Reshaping a minibinder for a nucleotidyl transferase domain

The surface this binder covers combines a helix bearing aromatic side chains, a neighboring strand and a charged patch. It belongs to a polymerase nucleotidyl transferase domain-containing protein from Synechococcales, and the binder is a helical protein of 75 residues.

Target: MVSLLPGEPSGHQNGSMTSTTASKPIEPRLAGMVAGIRQLIPAADVRLFGSRARGDGRADSDVDLLITVPDAWLAQRDRFGLLADLWGAVAQPDLSVDLVLHSSSEVARRAKEPGSLVYEAMREGVLLDGQA

Starting binder: MKRLKELYEEFKKEIEEKIDDPELLRLLLRMARMNYINLAEYLEDRGIEDDEEIDRVWDEAMKPARRIIKEWLSQ

This is the structural model for those sequences.
């Protein structure tokens, strides 16, 4: 009696989408950074990317943040003064922070350019604000 | 972009000569690197090549780093 094989289980049920069950909590330092960013830019999306987002970061790994701001909001501001203020909100002497500031339309365009920081952030990043 | 890269490299040389605290130096180098990356993309998107405008936006973005340096040197 040959074991009857279920058909092909097109079980691409390798539902390999389970890699994100670990931690959702924002470390206190990250929470402080997000809070500071949101005080400057209430509508900002803050996305963590890089090694910490992949789960292979070390205690001394960089904190890589993509800050996305609505186009209309950013158009009414001095973008360079805003960038300077954002560094004031996230800079810490004993923690390396990579901060990248883009408008929503810039993110949409650069997310299509392999090799850009935005491309990597959109593929692997974890949104730190707006997470329900 | 050549002017922005010059500003970035000049800042790196300056703080490497002035700052002997390794953690502070790493912070300042990171700030300069991130400002360089952000400004390079901004300038490229807008086709800005005027050296005076490039200098202006660099100086504005680097104000927090300059404040840190000034405070450290005043000790």
């Amino acid at each position: 009696m040959v074991s009857l094989l279920p058909g092909e289980p097109s079980g691409h049920q390798n539902g390999s989408m389970t890699s994100t069950t670990a931690s959702k909590p924002i470390e206190p330092r990250l929470a402080g950074m997000v809070a500071g960013i949101r005080q400057l830019i209430p509508a900002a999306d803050v996305r963590l990317f890089g090694s910490r987002a992949r789960g292979d970061g070390r205690a001394d790994s960089d904190v890589d943040l993509l800050i996305t701001v609505p186009d209309a909001w950013l158009a009414q501001r001095d973008r360079f003064g805003l960038l300077a203020d954002l560094w004031g909100a996230v800079a810490q002497p004993d923690l390396s922070v990579d901060l990248v500031l883009h408008s929503s339309s810039e993110v949409a365009r650069r997310a299509k350019e392999p090799g850009s920081l935005v491309y990597e952030a959109m593929r692997e990043g974890v949104l730190l604000d707006g997470q329900a | 972009m050549k002017r922005l890269k010059e500003l970035y490299e000049e800042f790196k040389k300056e703080i490497e000569e002035k700052i002997d605290d390794p953690e502070l130096l790493r912070l300042l180098l990171r700030m300069a690197r991130m400002n360089y990356i952000n400004l390079a993309e901004y300038l490229e998107d807008r086709g800005i090549e005027d050296d005076e405008e490039i200098d202006r936006v660099w100086d504005e973005a680097m104000k927090p780093a300059r404040r840190i340096i000034k405070e450290w040197l005043s000790q």

All structures and outcomes here are computed predictions, not measurements. Each variant is built on the best design so far, the baseline, and compared with it.

We begin with aspartate in place of the binder's Glu41, which hydrogen-bonds to the target's His102 and lies against Arg110. In the prediction, this swap seems favorable to binding, and it enters the baseline. The binder shifts, and Asp41 keeps those contacts while adding a salt bridge and a backbone hydrogen bond with Arg110. That closer engagement probably helps.

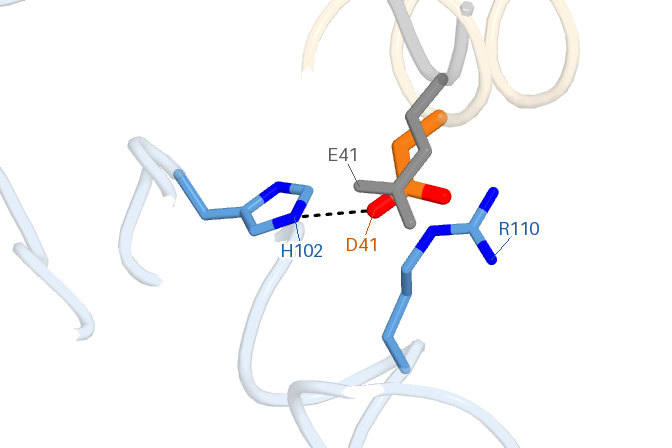
Aspartate in place of Glu41 near the target's His102 and Arg110, with the old side chain gray, the new one orange and target residues blue. In every panel, a dashed line is a polar contact in that particular model; some don't hold up in repeat predictions, and the text doesn't count them.

Next comes asparagine in place of Asp45, which forms salt bridges with the target's Arg109 and Arg110 but sits near the like-charged Glu106. The swap is predicted to reduce affinity. Asn45 hydrogen-bonds to Glu106 and Arg109, but losing both salt bridges likely outweighs relief from the repulsion.

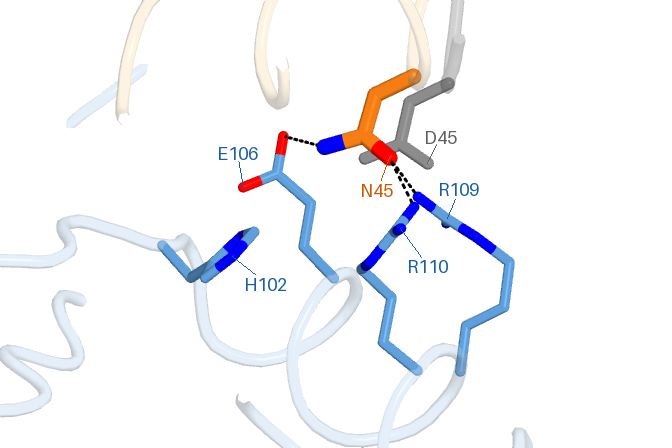
Asparagine in place of Asp45, with the target's Glu106, Arg109 and Arg110.

One variant pairs glutamine in place of Asn35 with aspartate in place of Asn38. Asn35 only grazes the target's Leu83, while Asn38 rests on it and hydrogen-bonds to the backbone of Leu99 and Leu101. Modeled together, the swaps appear to impair binding severely, and no reliable complex emerges. Aspartate cannot donate hydrogen bonds as asparagine does, a plausible cause, though either swap could contribute.

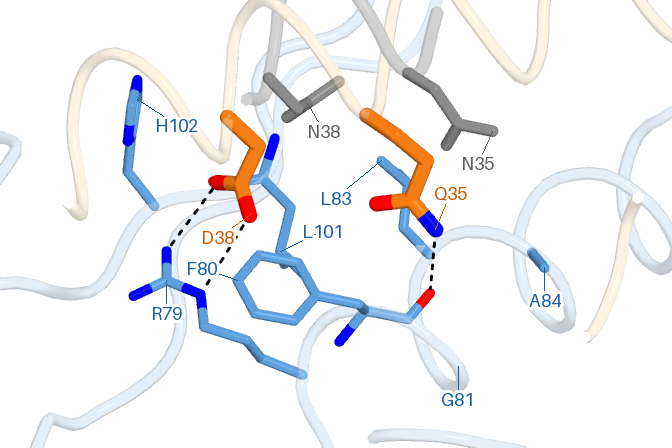
Glutamine in place of Asn35 and aspartate in place of Asn38, near the target's Leu83 and Leu101.

Now arginine in place of Asn38, with its backbone bonds, accompanies alanine in place of Tyr42, which lies on the target's Arg79 and Phe80. The predicted grip loosens drastically. The binder has no convincing placement, perhaps because arginine is too long, perhaps because the aromatic ring is gone.

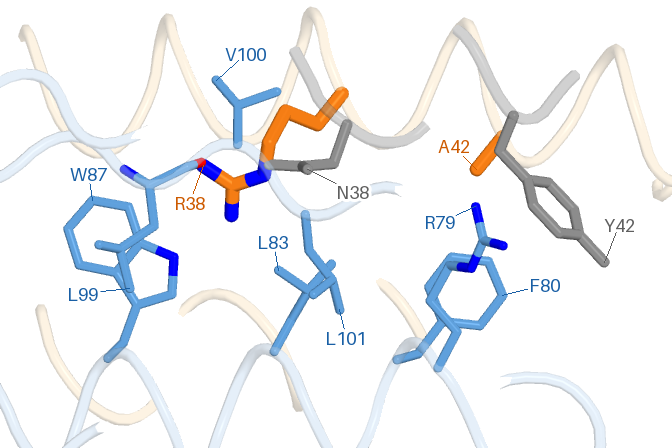
Arginine in place of Asn38 and alanine in place of Tyr42, near the target's Phe80, Leu99 and Leu101.

With methionine in place of Asn35, the only change is to a side chain that skims the target's Leu83. The computed bond is far stronger than in the baseline, so the swap is kept. Met35 reaches the target's Phe80, and a flexible, oily chain presumably suits this hydrophobic patch better than a short polar one. Elsewhere, the binder's Glu23 meets the target's Pro93.

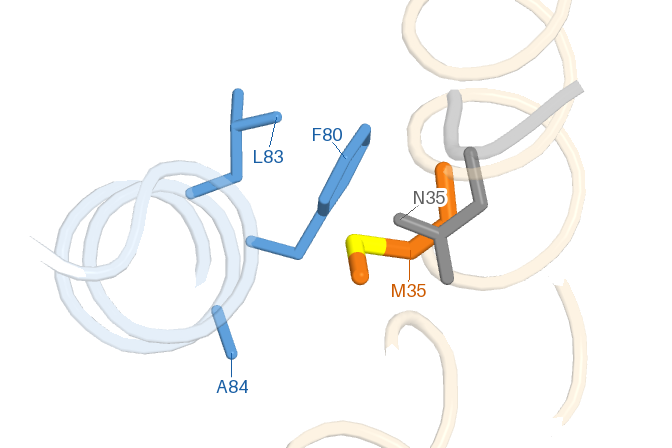
Methionine in place of Asn35, with the target's Phe80, Leu83 and Ala84.

Proline in place of Tyr42 removes the ring that covers the target's Arg79 and Phe80. On predicted binding, the advantage goes to the baseline by a wide margin. Pro42 touches only Arg79, the binder shifts, and Asp41 loses its hydrogen bond to the target's His102. Proline probably both uncovers Phe80 and strains the helix.

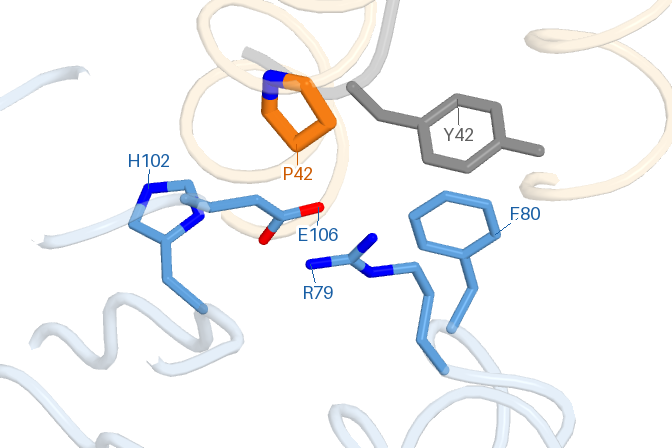
Proline in place of Tyr42, with the target's Arg79 and Phe80.

Glycine in place of Arg30 comes with phenylalanine in place of Met31. In the baseline, these positions touch the target's Ser96 and Trp87, respectively. The pair seems inconsequential for modeled binding, and the baseline stands. Phe31 contacts Ala84 as well as Trp87, and Gly30 brushes Trp87, but the binder shifts and Met35 leaves the target's Phe80. Gains and losses may cancel.

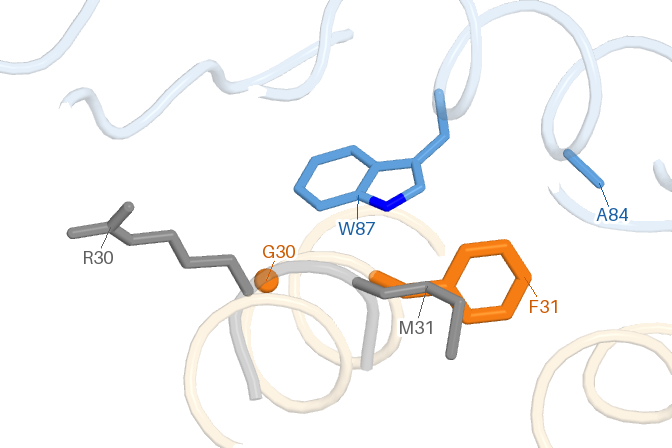
Glycine in place of Arg30 and phenylalanine in place of Met31 near the target's Ala84 and Trp87, with the old binder laid onto the new pose.

Phenylalanine in place of Met31, on the target's Trp87, returns alongside glutamine in place of Asp45, the partner of Arg109 and Arg110. Incorporating both is expected to lower affinity. Phe31 again adds Ala84, while Gln45 hydrogen-bonds to Arg109 but forms no salt bridge. The earlier asparagine result makes the missing charge the likelier explanation.

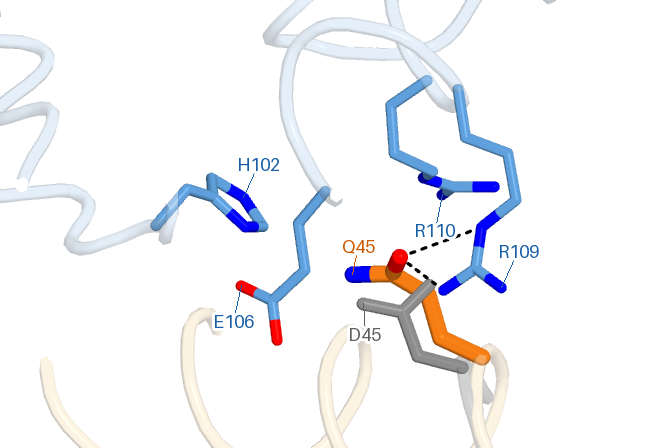
Glutamine in place of Asp45, with the target's Glu106, Arg109 and Arg110.

Alanine in place of Ser74 alters a residue near the binder's end that has no lasting contact with the target. As modeled, it appears to leave binding unaffected and is not adopted. Ala74 also stays clear of the interface.

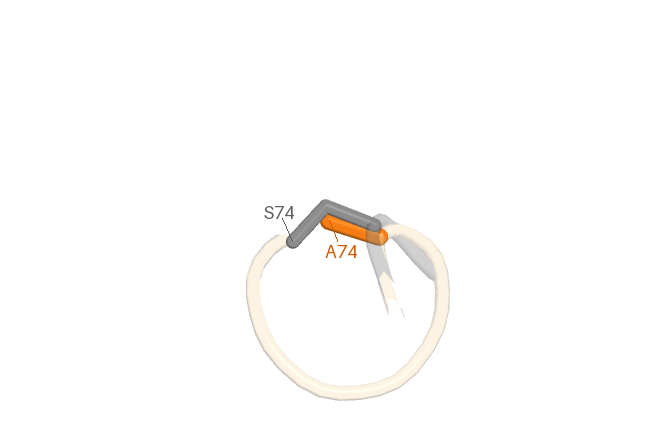
Alanine in place of Ser74, with no target residue close enough to draw.

Aspartate in place of Glu23, which touches the target's Pro93, is combined with glutamine in place of Leu39, which touches Phe80. The computed grip loosens sharply. Asp23 falls short of Pro93, and Gln39 puts a polar group against Phe80. Either could be costly, and this variant cannot separate them.

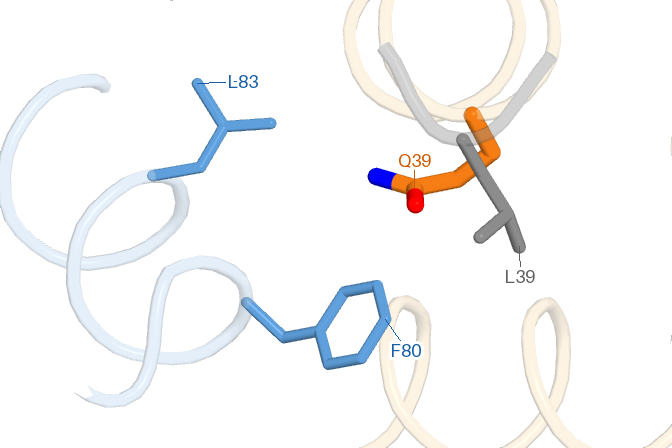
Glutamine in place of Leu39, with the target's Phe80 and Leu83.

Glutamine in place of Glu23 changes that same neighbor of the target's Pro93, keeping its length but removing its charge. The predicted bond is about as strong as in the baseline, which stays. Gln23 still rests on Pro93, suggesting that charge matters little here.

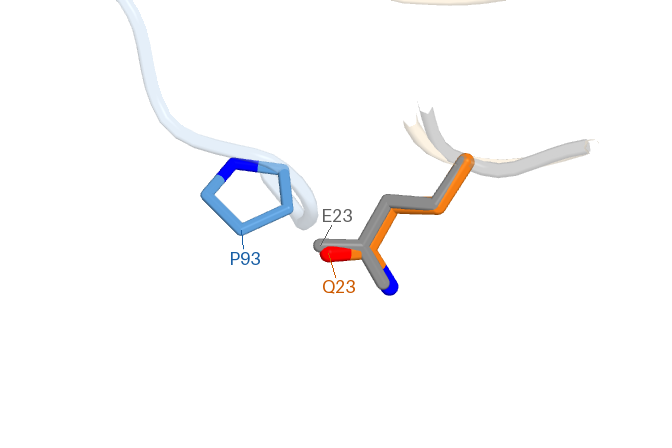
Glutamine in place of Glu23 beside the target's Pro93, with the old binder laid onto the new pose.

Leucine in place of Ile37 reshapes a side chain in faint contact with the target's Val100 and Leu117. Predicted binding is roughly a tie, so isoleucine remains. Leu37 makes no steady contact, and there was probably little to lose.

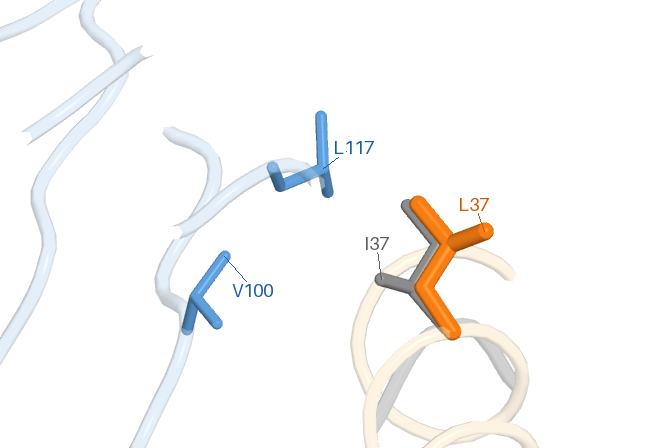
Leucine in place of Ile37, with the target's Val100 and Leu117.

Isoleucine in place of Asn38, which bonds to the target's strand, is joined by aspartate in place of Ala65, which just reaches the target's Ala84. The combination seems highly unfavorable to predicted binding, yielding no dependable pose. Isoleucine's side chain cannot hydrogen-bond, though a new charge near Ala84 might also hurt.

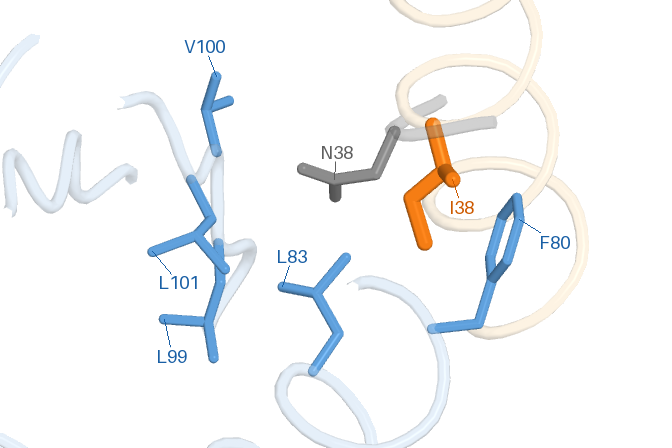
Isoleucine in place of Asn38, with the target's Leu83, Leu99 and Leu101.

Leucine in place of Pro64 changes a residue of the binder's third helix that nestles against the target's Phe80 and Gly81. It is predicted to cut affinity steeply. Leu64 contacts Ala84 instead, and Glu23 loses the target's Pro93. The compact proline likely allows a close approach that leucine does not.

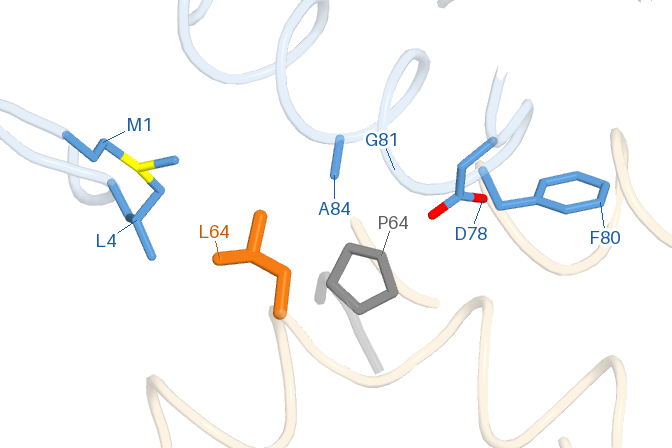
Leucine in place of Pro64, with the target's Phe80, Gly81 and Ala84.

Tyrosine in place of Met31, on the target's Trp87, arrives with tryptophan in place of Ile68, on Ala84. In the model, the pair appears to impair binding. Both rings reach Trp87, and Tyr31 also meets Ala84, but the binder loses contact with Pro93 and Gly81. The combined bulk may disturb the fit.

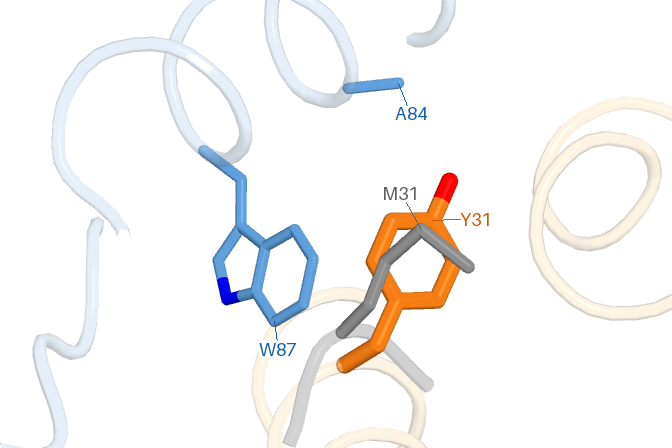
Tyrosine in place of Met31, with the target's Ala84 and Trp87.

Phenylalanine in place of Asn38 tests, on its own, the position that bonds to the backbone of the target's Leu99 and Leu101. The predicted grip loosens dramatically, and no credible complex forms. Every replacement here has had that result, suggesting a need for a small side chain that both donates and accepts hydrogen bonds.

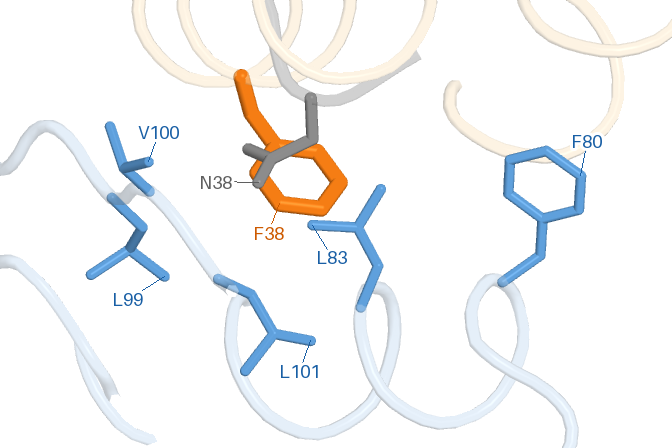
Phenylalanine in place of Asn38, with the target's Leu83, Leu99 and Leu101.

Phenylalanine in place of Met34 puts a ring where methionine lies among the target's Leu83, Trp87 and Leu99. The modeled bond is much weaker than in the baseline. Phe34 touches the same residues, so its contacts alone do not explain this. A rigid ring may unsettle its neighbors, since Met35 leaves the target's Phe80 and Asp41 loses its backbone bond with Arg110.

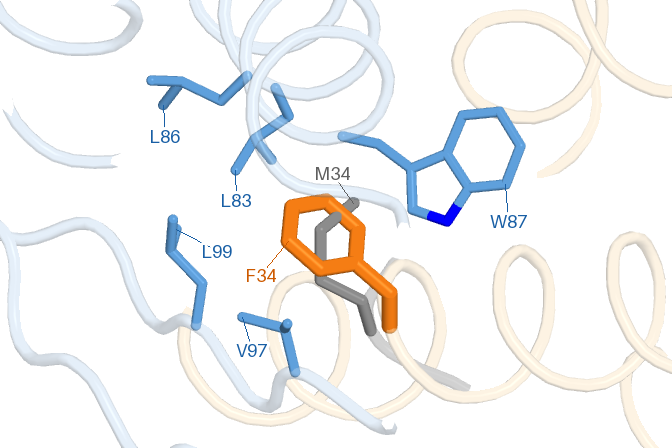
Phenylalanine in place of Met34, with the target's Leu83, Trp87 and Leu99.

Glycine in place of Arg30, which touches the target's Ser96, now accompanies tyrosine in place of Asp41, which engages His102 and Arg110. On predicted binding, the advantage goes to the variant, and both swaps are kept. Tyr41 gives up the salt bridge but lies against the target's Pro6, Val100, His102, Arg110 and Leu117 and hydrogen-bonds to the backbone of Leu4. Gly30 skims Trp87, while the binder's Leu27 gains contacts with Trp87 and Ala91. The ring's broad coverage is an appealing explanation, but neither swap is tested alone.

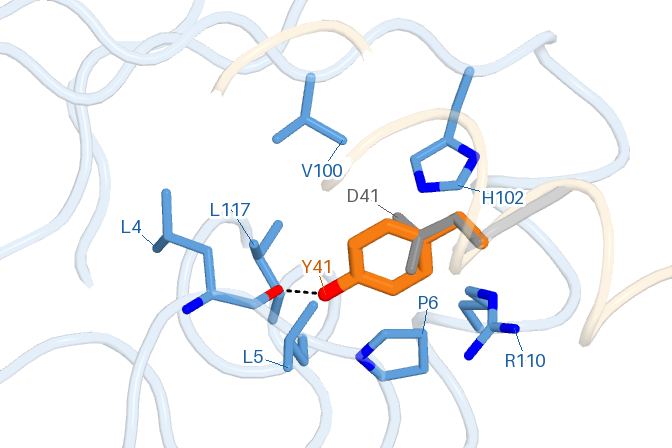
Tyrosine in place of Asp41 among the target's Leu4, Pro6, His102 and Arg110, with the old binder laid onto the new pose.

That variant is the best overall. It carries Gly30, Met35 and Tyr41, has a confidently modeled interface and is predicted to bind far better than the starting design.

Final binder: MKRLKELYEEFKKEIEEKIDDPELLRLLLGMARMMYINLAYYLEDRGIEDDEEIDRVWDEAMKPARRIIKEWLSQ

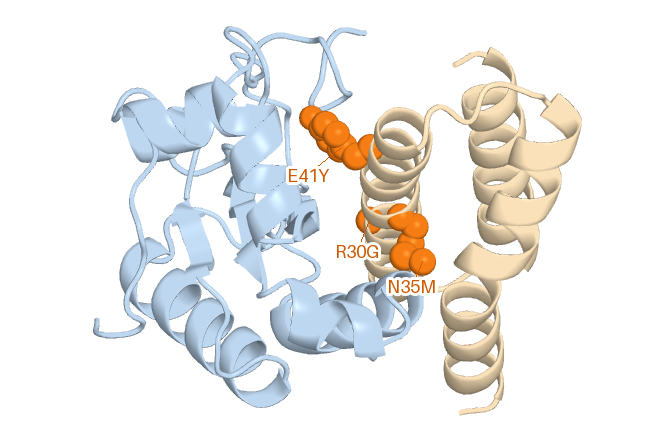
The whole final complex, with the target pale blue, the binder pale orange and side chains that differ from the start as orange spheres.

For this target, the predictions favor a binder with asparagine at position 38, bonded to the target's strand backbone, and hydrophobic cover around the target's Phe80, Leu83 and Trp87. That cover comes from flexible methionines at 34 and 35, tyrosine at 42, a compact proline at 64 and probably leucine at 39. They also favor a negative charge at 45, facing the target's Arg109 and Arg110, and a side chain at 41 that fits closely by His102 and Arg110, with tyrosine doing best when paired with glycine at 30.

Conservative swaps at 37 and 74, or glutamine at 23, change little. The predictions argue against replacing Asn38, neutralizing Asp45, putting proline at 42, or adding bulk at 34, at 64, or at 31 and 68 together.